User: The target is the HTH-type transcriptional regulator YbaQ from Sulfurospirillum diekertiae.

Target sequence: MKMMHREPTHPGVFLEEDYFKPLGLTHEEAAKLLGIDISMLEALLQKELRVSQELAMRLERVFKTEWEFWVNAQRAYDVWRQNQINTNTKV

Starting minibinder: QVDLLELKVFKNLYISLRKDNKKSPLSPKRKLKRIERILDYLKDEVEYYKEKLKESNEKDKEIKKLLKEFEEAYKAFKKLRDEVLKKVKKQ

Expert: All structures and binding outcomes here are computed predictions, not measurements.

User: What do E6→Q in the binder's first helix and Y41→E in its second do?

Expert: The pair scores above the starting design and becomes the parent sequence. Q6 still rests on the target's P8 but loses the hydrogen bond to H5. Position 41 trades packing on the target's R6 for a hydrogen bond to T9, whose hydroxyl suits a carboxylate. Either mutation could account for the gain.

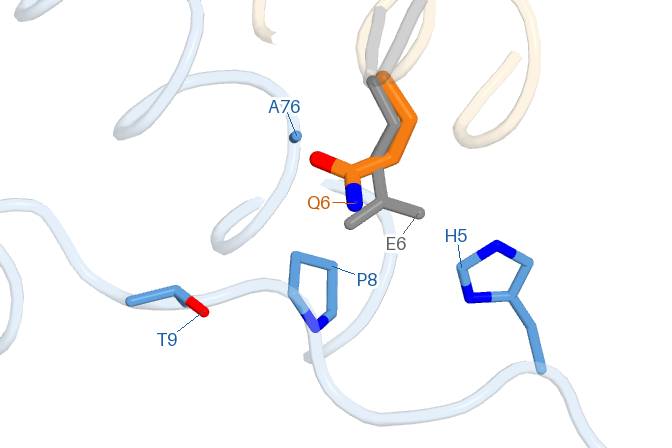
E6→Q near the target's H5, P8 and T9, with the old side chain gray, the new one orange and target residues blue. Here and below, any dashes link polar atoms that lie close in one sampled model; the text follows the consensus of the predictions, so the two can differ.

User: How about V2→A, Q6→F and L13→N, all in the first helix?

Expert: Predicted binding is much weaker, so the parent sequence stays. No reliable pose emerges. V2 normally packs against the target's H5, V79 and W80, Q6 against P8, and L13 against F14 and F69. Shrinking one hydrophobic contact and making another polar may both hurt, as may the bulk of phenylalanine.

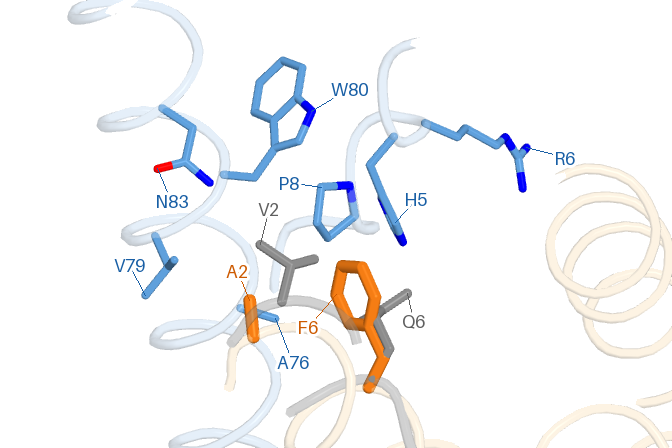
V2→A and Q6→F laid onto the earlier pose, near the target's H5, P8, V79 and W80.

User: And V2→H alone?

Expert: It scores far below the parent sequence and is dropped. The model cannot place this binder with confidence. The site beside the target's V79 and W80 probably suits compact, nonpolar valine better than a larger, polar ring.

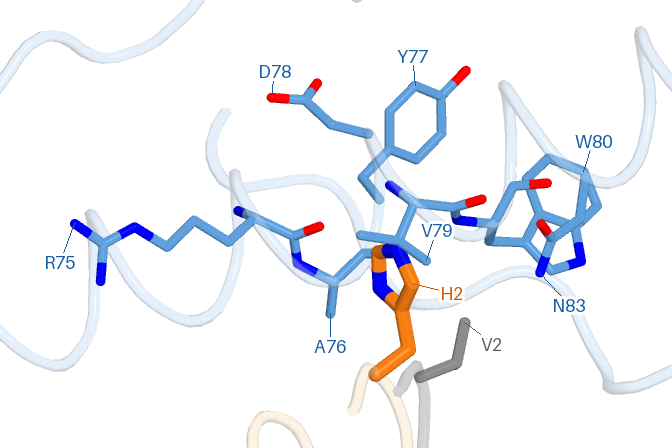
V2→H laid onto the earlier pose, near the target's V79 and W80.

User: The next step is E45→N, in the second helix. What happens?

Expert: It comes out ahead in the prediction and is kept. Position 45 gives up a hydrogen bond to the target's H5 and now only grazes it. The binder's D40 and E41 gain backbone-mediated hydrogen bonds to the target's R6 and T9, although polar contacts around N72, T65 and E66 disappear. The shorter, neutral side chain may let this helix settle against the target's N-terminal loop.

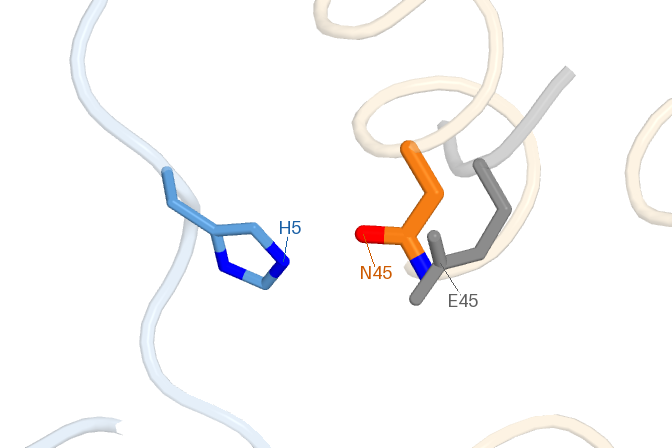
E45→N beside the target's H5.

User: What about R34→K with R37→H, earlier in that helix?

Expert: This variant badly underperforms in silico and is discarded. Both arginines form salt bridges with the target's D18. K34 preserves its bridge, but H37, shorter and mostly uncharged, has no lasting contact, and the binder's E41 loses its bond to the target's T9 backbone. The missing bridge is a plausible cause, though the mutations are not separated.

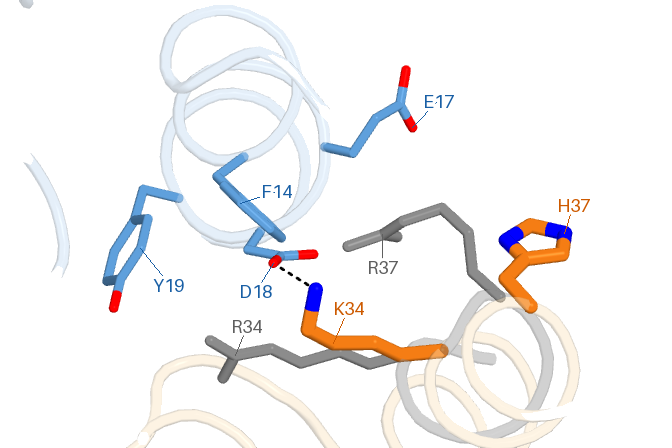
R34→K and R37→H near the target's E17 and D18.

User: What do V2→I and Y48→E give?

Expert: The result is expected to be a far weaker binder, and neither is kept. There is no trustworthy pose. Isoleucine may crowd valine's place against the target's V79 and W80, while glutamate removes the aromatic ring that lies along its M3, M4 and H5.

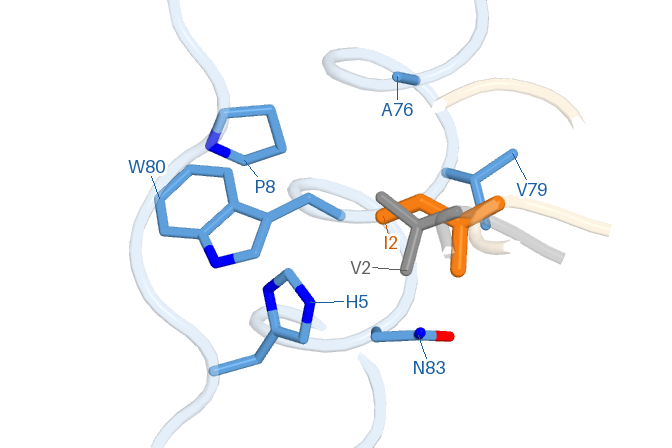
V2→I near the target's V79 and W80.

User: How does N12→L fare in the first helix?

Expert: It scores below the parent sequence, so asparagine stays. Leucine keeps the packing on the target's F69 and adds E68, but the binder's V9 loses touch with the target's F14. A greasy side chain beside an acidic residue may be a poor exchange for that hydrophobic contact.

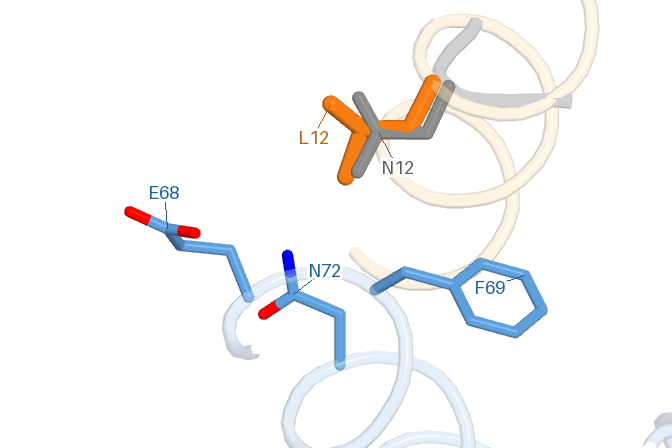
N12→L near the target's E68, F69 and N72.

User: What about E41→M and E47→Q?

Expert: They come out behind in the prediction and are set aside. Methionine cannot reproduce E41's hydrogen bonds to the target's T9 and packs on F14 instead, while Q47 lets go of the target's M3. The pose shifts, and the binder's R34 loses its salt bridge to the target's D18.

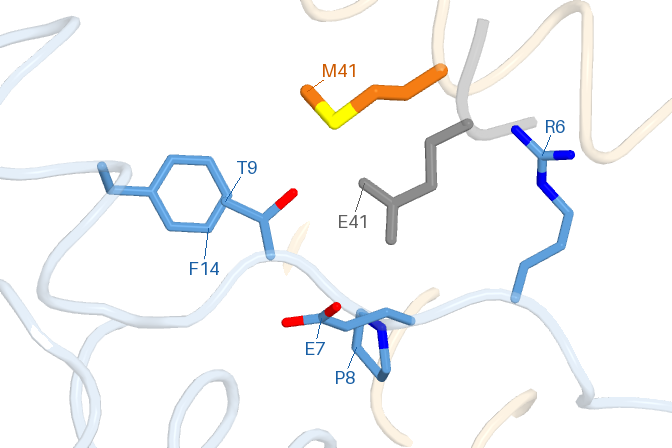
E41→M near the target's R6, T9 and F14.

User: And E41→I by itself?

Expert: Predicted binding is far weaker, and the parent sequence stands. Isoleucine only brushes the target's R6 and T9. The binder moves, losing D40's backbone bond to the target's R6 and Y48's packing on M4. This suggests that glutamate's hydrogen bonds help hold the second helix in position.

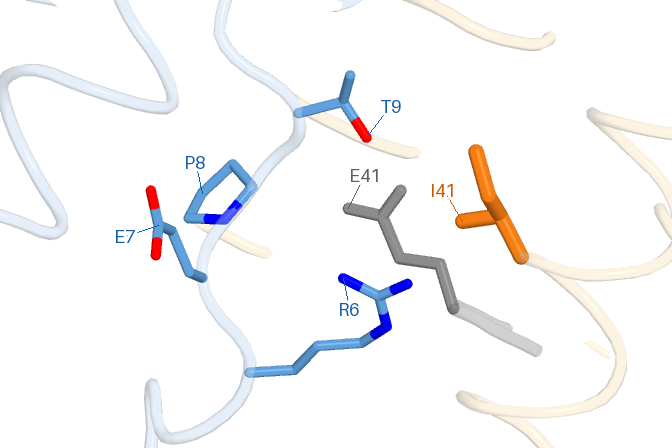
E41→I near the target's R6 and T9.

User: What happens with V9→A in the first helix and K52→H in the second?

Expert: The pair underperforms in silico and is not carried forward. Alanine still meets the target's F69, N72 and A73 but no longer reaches F14, which the binder's L13 also loses. H52 removes a positive charge near the target's K2 and scarcely touches M3. The thinner hydrophobic packing seems the likelier cost.

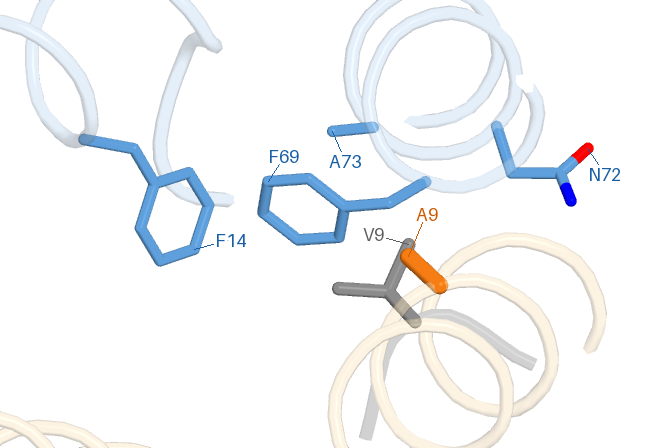
V9→A near the target's F14, F69, N72 and A73.

User: What does R34→H do alone?

Expert: It scores well below the parent sequence and is dropped. Histidine packs on the target's F14 and D18 and hydrogen-bonds to D18, but the salt bridge is gone. The binder's V9 and L26 also lose the target's F14 and P22. A hydrogen bond apparently cannot replace arginine's charge and reach.

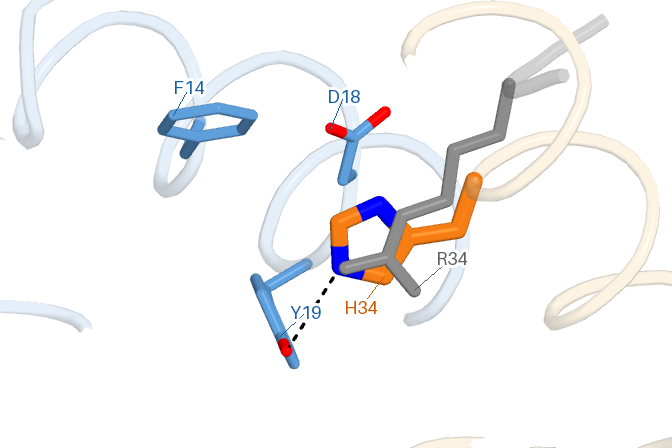
R34→H near the target's F14, D18 and Y19.

User: This step combines L5→Y in the first helix, K19→R in the loop and R30→S in the second helix. How does it do?

Expert: Predicted binding is stronger, and all three enter the parent sequence. Tyrosine's broad ring extends leucine's packing on the target's R75 and A76 to N72 and V79. R19 forms a salt bridge with the target's E66, where lysine has no stable contact in the parent sequence. S30 largely gives up the target's P22. No single mutation can take the credit.

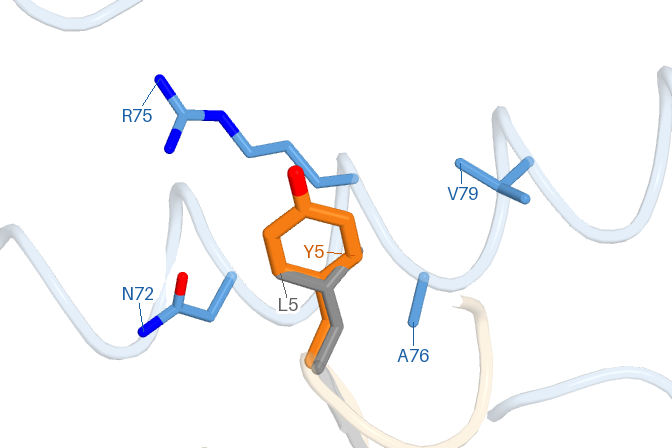
L5→Y near the target's N72, R75, A76 and V79.

User: What about Y49→S, in the second helix?

Expert: It outperforms the parent sequence in silico and is kept. Tyrosine only skims the target's H5, and serine makes no lasting contact. However, the binder's V2 and D3 now engage H5, and Q6 packs on the target's A76. Removing the ring may give the first helix room to seat itself.

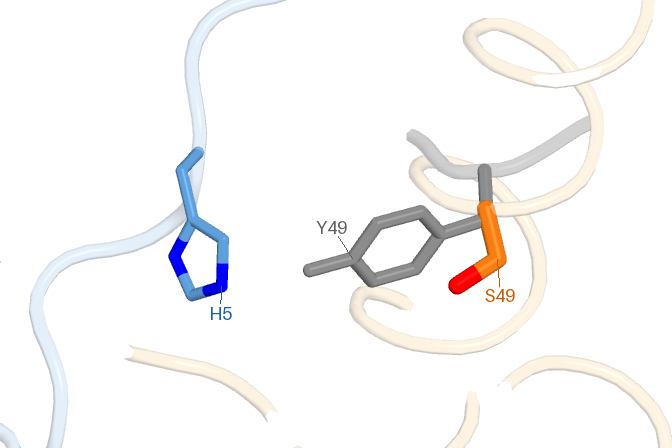
Y49→S near the target's H5.

User: And R34→E together with E41→Q?

Expert: They come out far behind in the prediction, so both are dropped. No dependable pose is found. E34 would put a negative charge where arginine pairs with the target's D18, and Q41 neutralizes the group that bonds to its T9. Repulsion is a reasonable suspect, but either mutation could contribute.

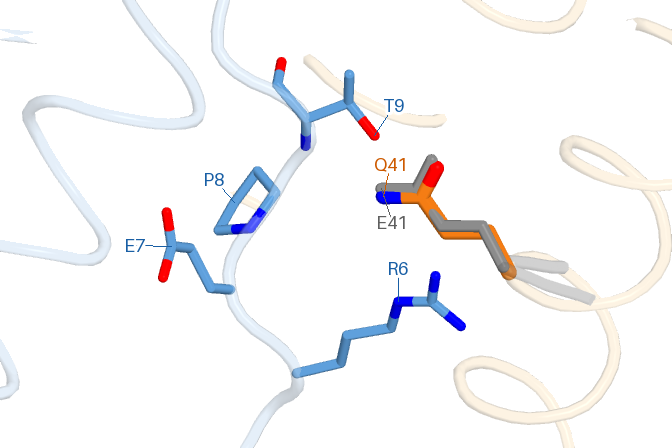
E41→Q laid onto the earlier pose, near the target's R6 and T9.

User: What if E41→Y restores the starting residue?

Expert: That is expected to be a weaker binder, so glutamate stays. Tyrosine packs along the target's R6, E7 and P8 and hydrogen-bonds to the backbone of R6 and E7. Yet the bonds to T9 vanish, as does the binder's D40 backbone bond to R6. Those interactions seem to matter more than broader packing.

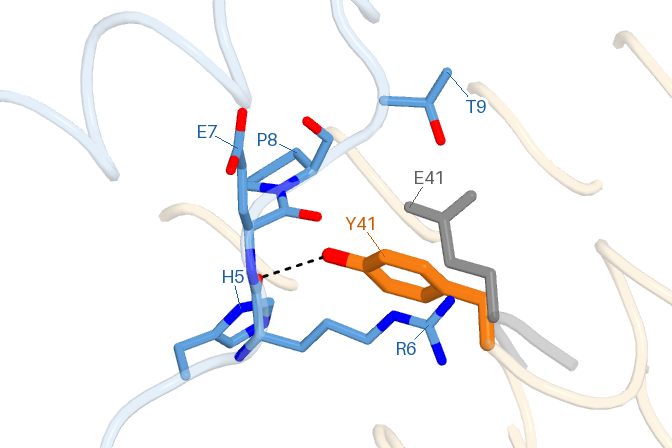
E41→Y near the target's R6, E7, P8 and T9.

User: How do L13→K and E47→N fare?

Expert: They score far below the parent sequence and are discarded. The binder's placement becomes uncertain. E47 hardly touches the target's M3 in the parent sequence, so the likelier problem is a charged lysine replacing leucine against the target's F14 and F69.

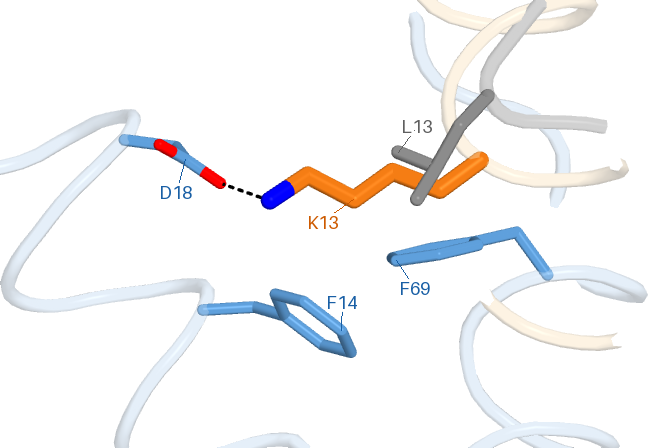
L13→K near the target's F14, D18 and F69.

User: What about K8→P, V9→I and L13→W in the first helix?

Expert: Predicted binding is much weaker, and none is kept. The model finds no convincing pose. Proline could distort the helix where K8 packs on the target's N72, and the larger residues at 9 and 13 could overfill the space by its F14 and F69.

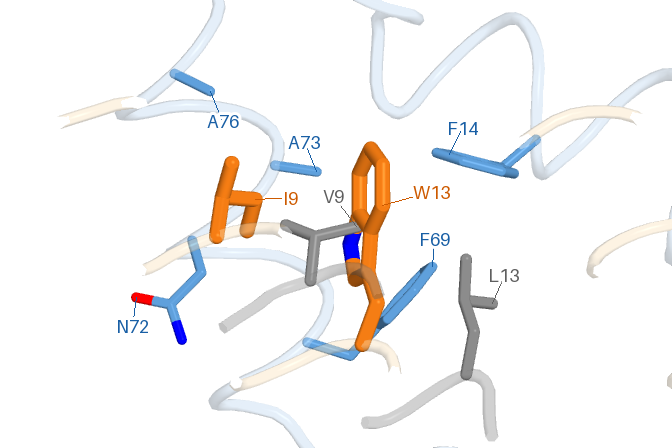
V9→I and L13→W near the target's F14, F69, N72 and A73.

User: What follows from R19→K and K52→L?

Expert: The pair underperforms by a wide margin in silico, leaving the parent sequence unchanged. K19 touches the target's E66 without a salt bridge, and position 52 has no steady contact before or after. The pose shifts, taking the binder's V2 off the target's H5, V79 and W80. The local contacts do not explain so large a change.

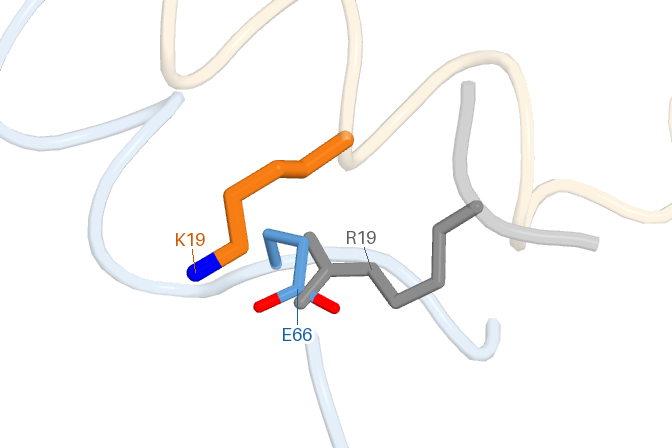
R19→K beside the target's E66, with the old binder laid onto the new pose.

User: And S16→Q in the first helix, with N57→G in a loop?

Expert: They come out ahead in the prediction and are kept. Serine barely reaches the target's T65, whereas the longer glutamine packs on it and hydrogen-bonds to the target's Y19, which loses its bond to the binder's R34. Position 57 has no steady target contact either way. Q16 is the more visible explanation, though glycine could affect the fold.

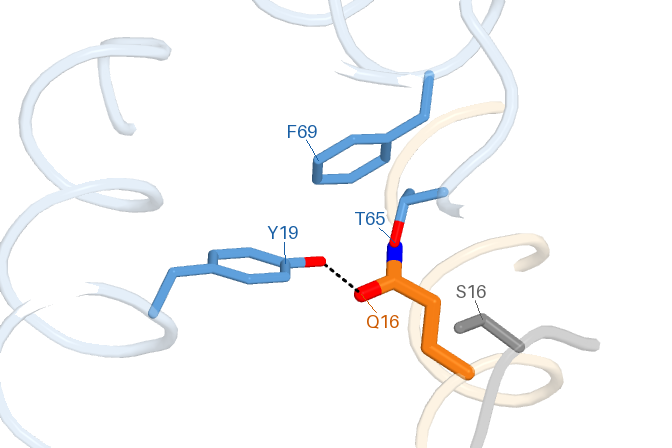
S16→Q near the target's Y19, T65 and F69.

User: Which design is best overall, and what does this target want?

Expert: The design from that last step scores far above the start and has a confidently predicted interface. It carries L5→Y, E6→Q, S16→Q, K19→R, R30→S, Y41→E, E45→N, Y49→S and N57→G.

Final sequence: QVDLYQLKVFKNLYIQLRRDNKKSPLSPKSKLKRIERILDELKDNVEYSKEKLKESGEKDKEIKKLLKEFEEAYKAFKKLRDEVLKKVKKQ

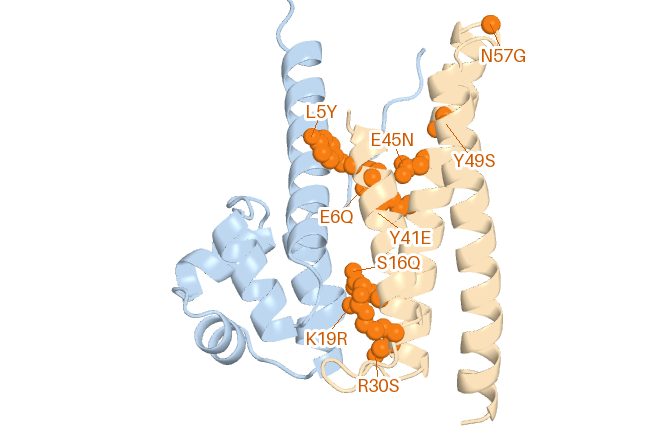
The final complex, with the target pale blue, the binder pale orange and side chains that differ from the start as orange spheres.

On the binder's first helix, the predictions favor modestly sized hydrophobic residues: V2 against the target's V79 and W80, and V9 and L13 against its F14 and F69. Around these, the best design places Y5 on the target's R75 and A76, Q16 at its Y19 and T65, and R19 at its E66, although each arrives alongside other mutations. Asparagine is preferred to leucine at binder position 12.

On the second helix, they favor arginines at 34 and 37 facing the target's D18, and glutamate at 41 bonding to its T9. The binder's D44 pairs with the target's R6, and its Y48 lies along M3 to H5. Near H5, the smaller, neutral N45 and S49 are preferred.

The predictions argue against histidine at binder positions 2 and 34, and against isoleucine or tyrosine at 41. Less directly, since these mutations come in groups, they also discourage resizing V9, putting polar or bulky residues at 13, removing the charge at 37 or the ring at 48, and placing proline within the first helix.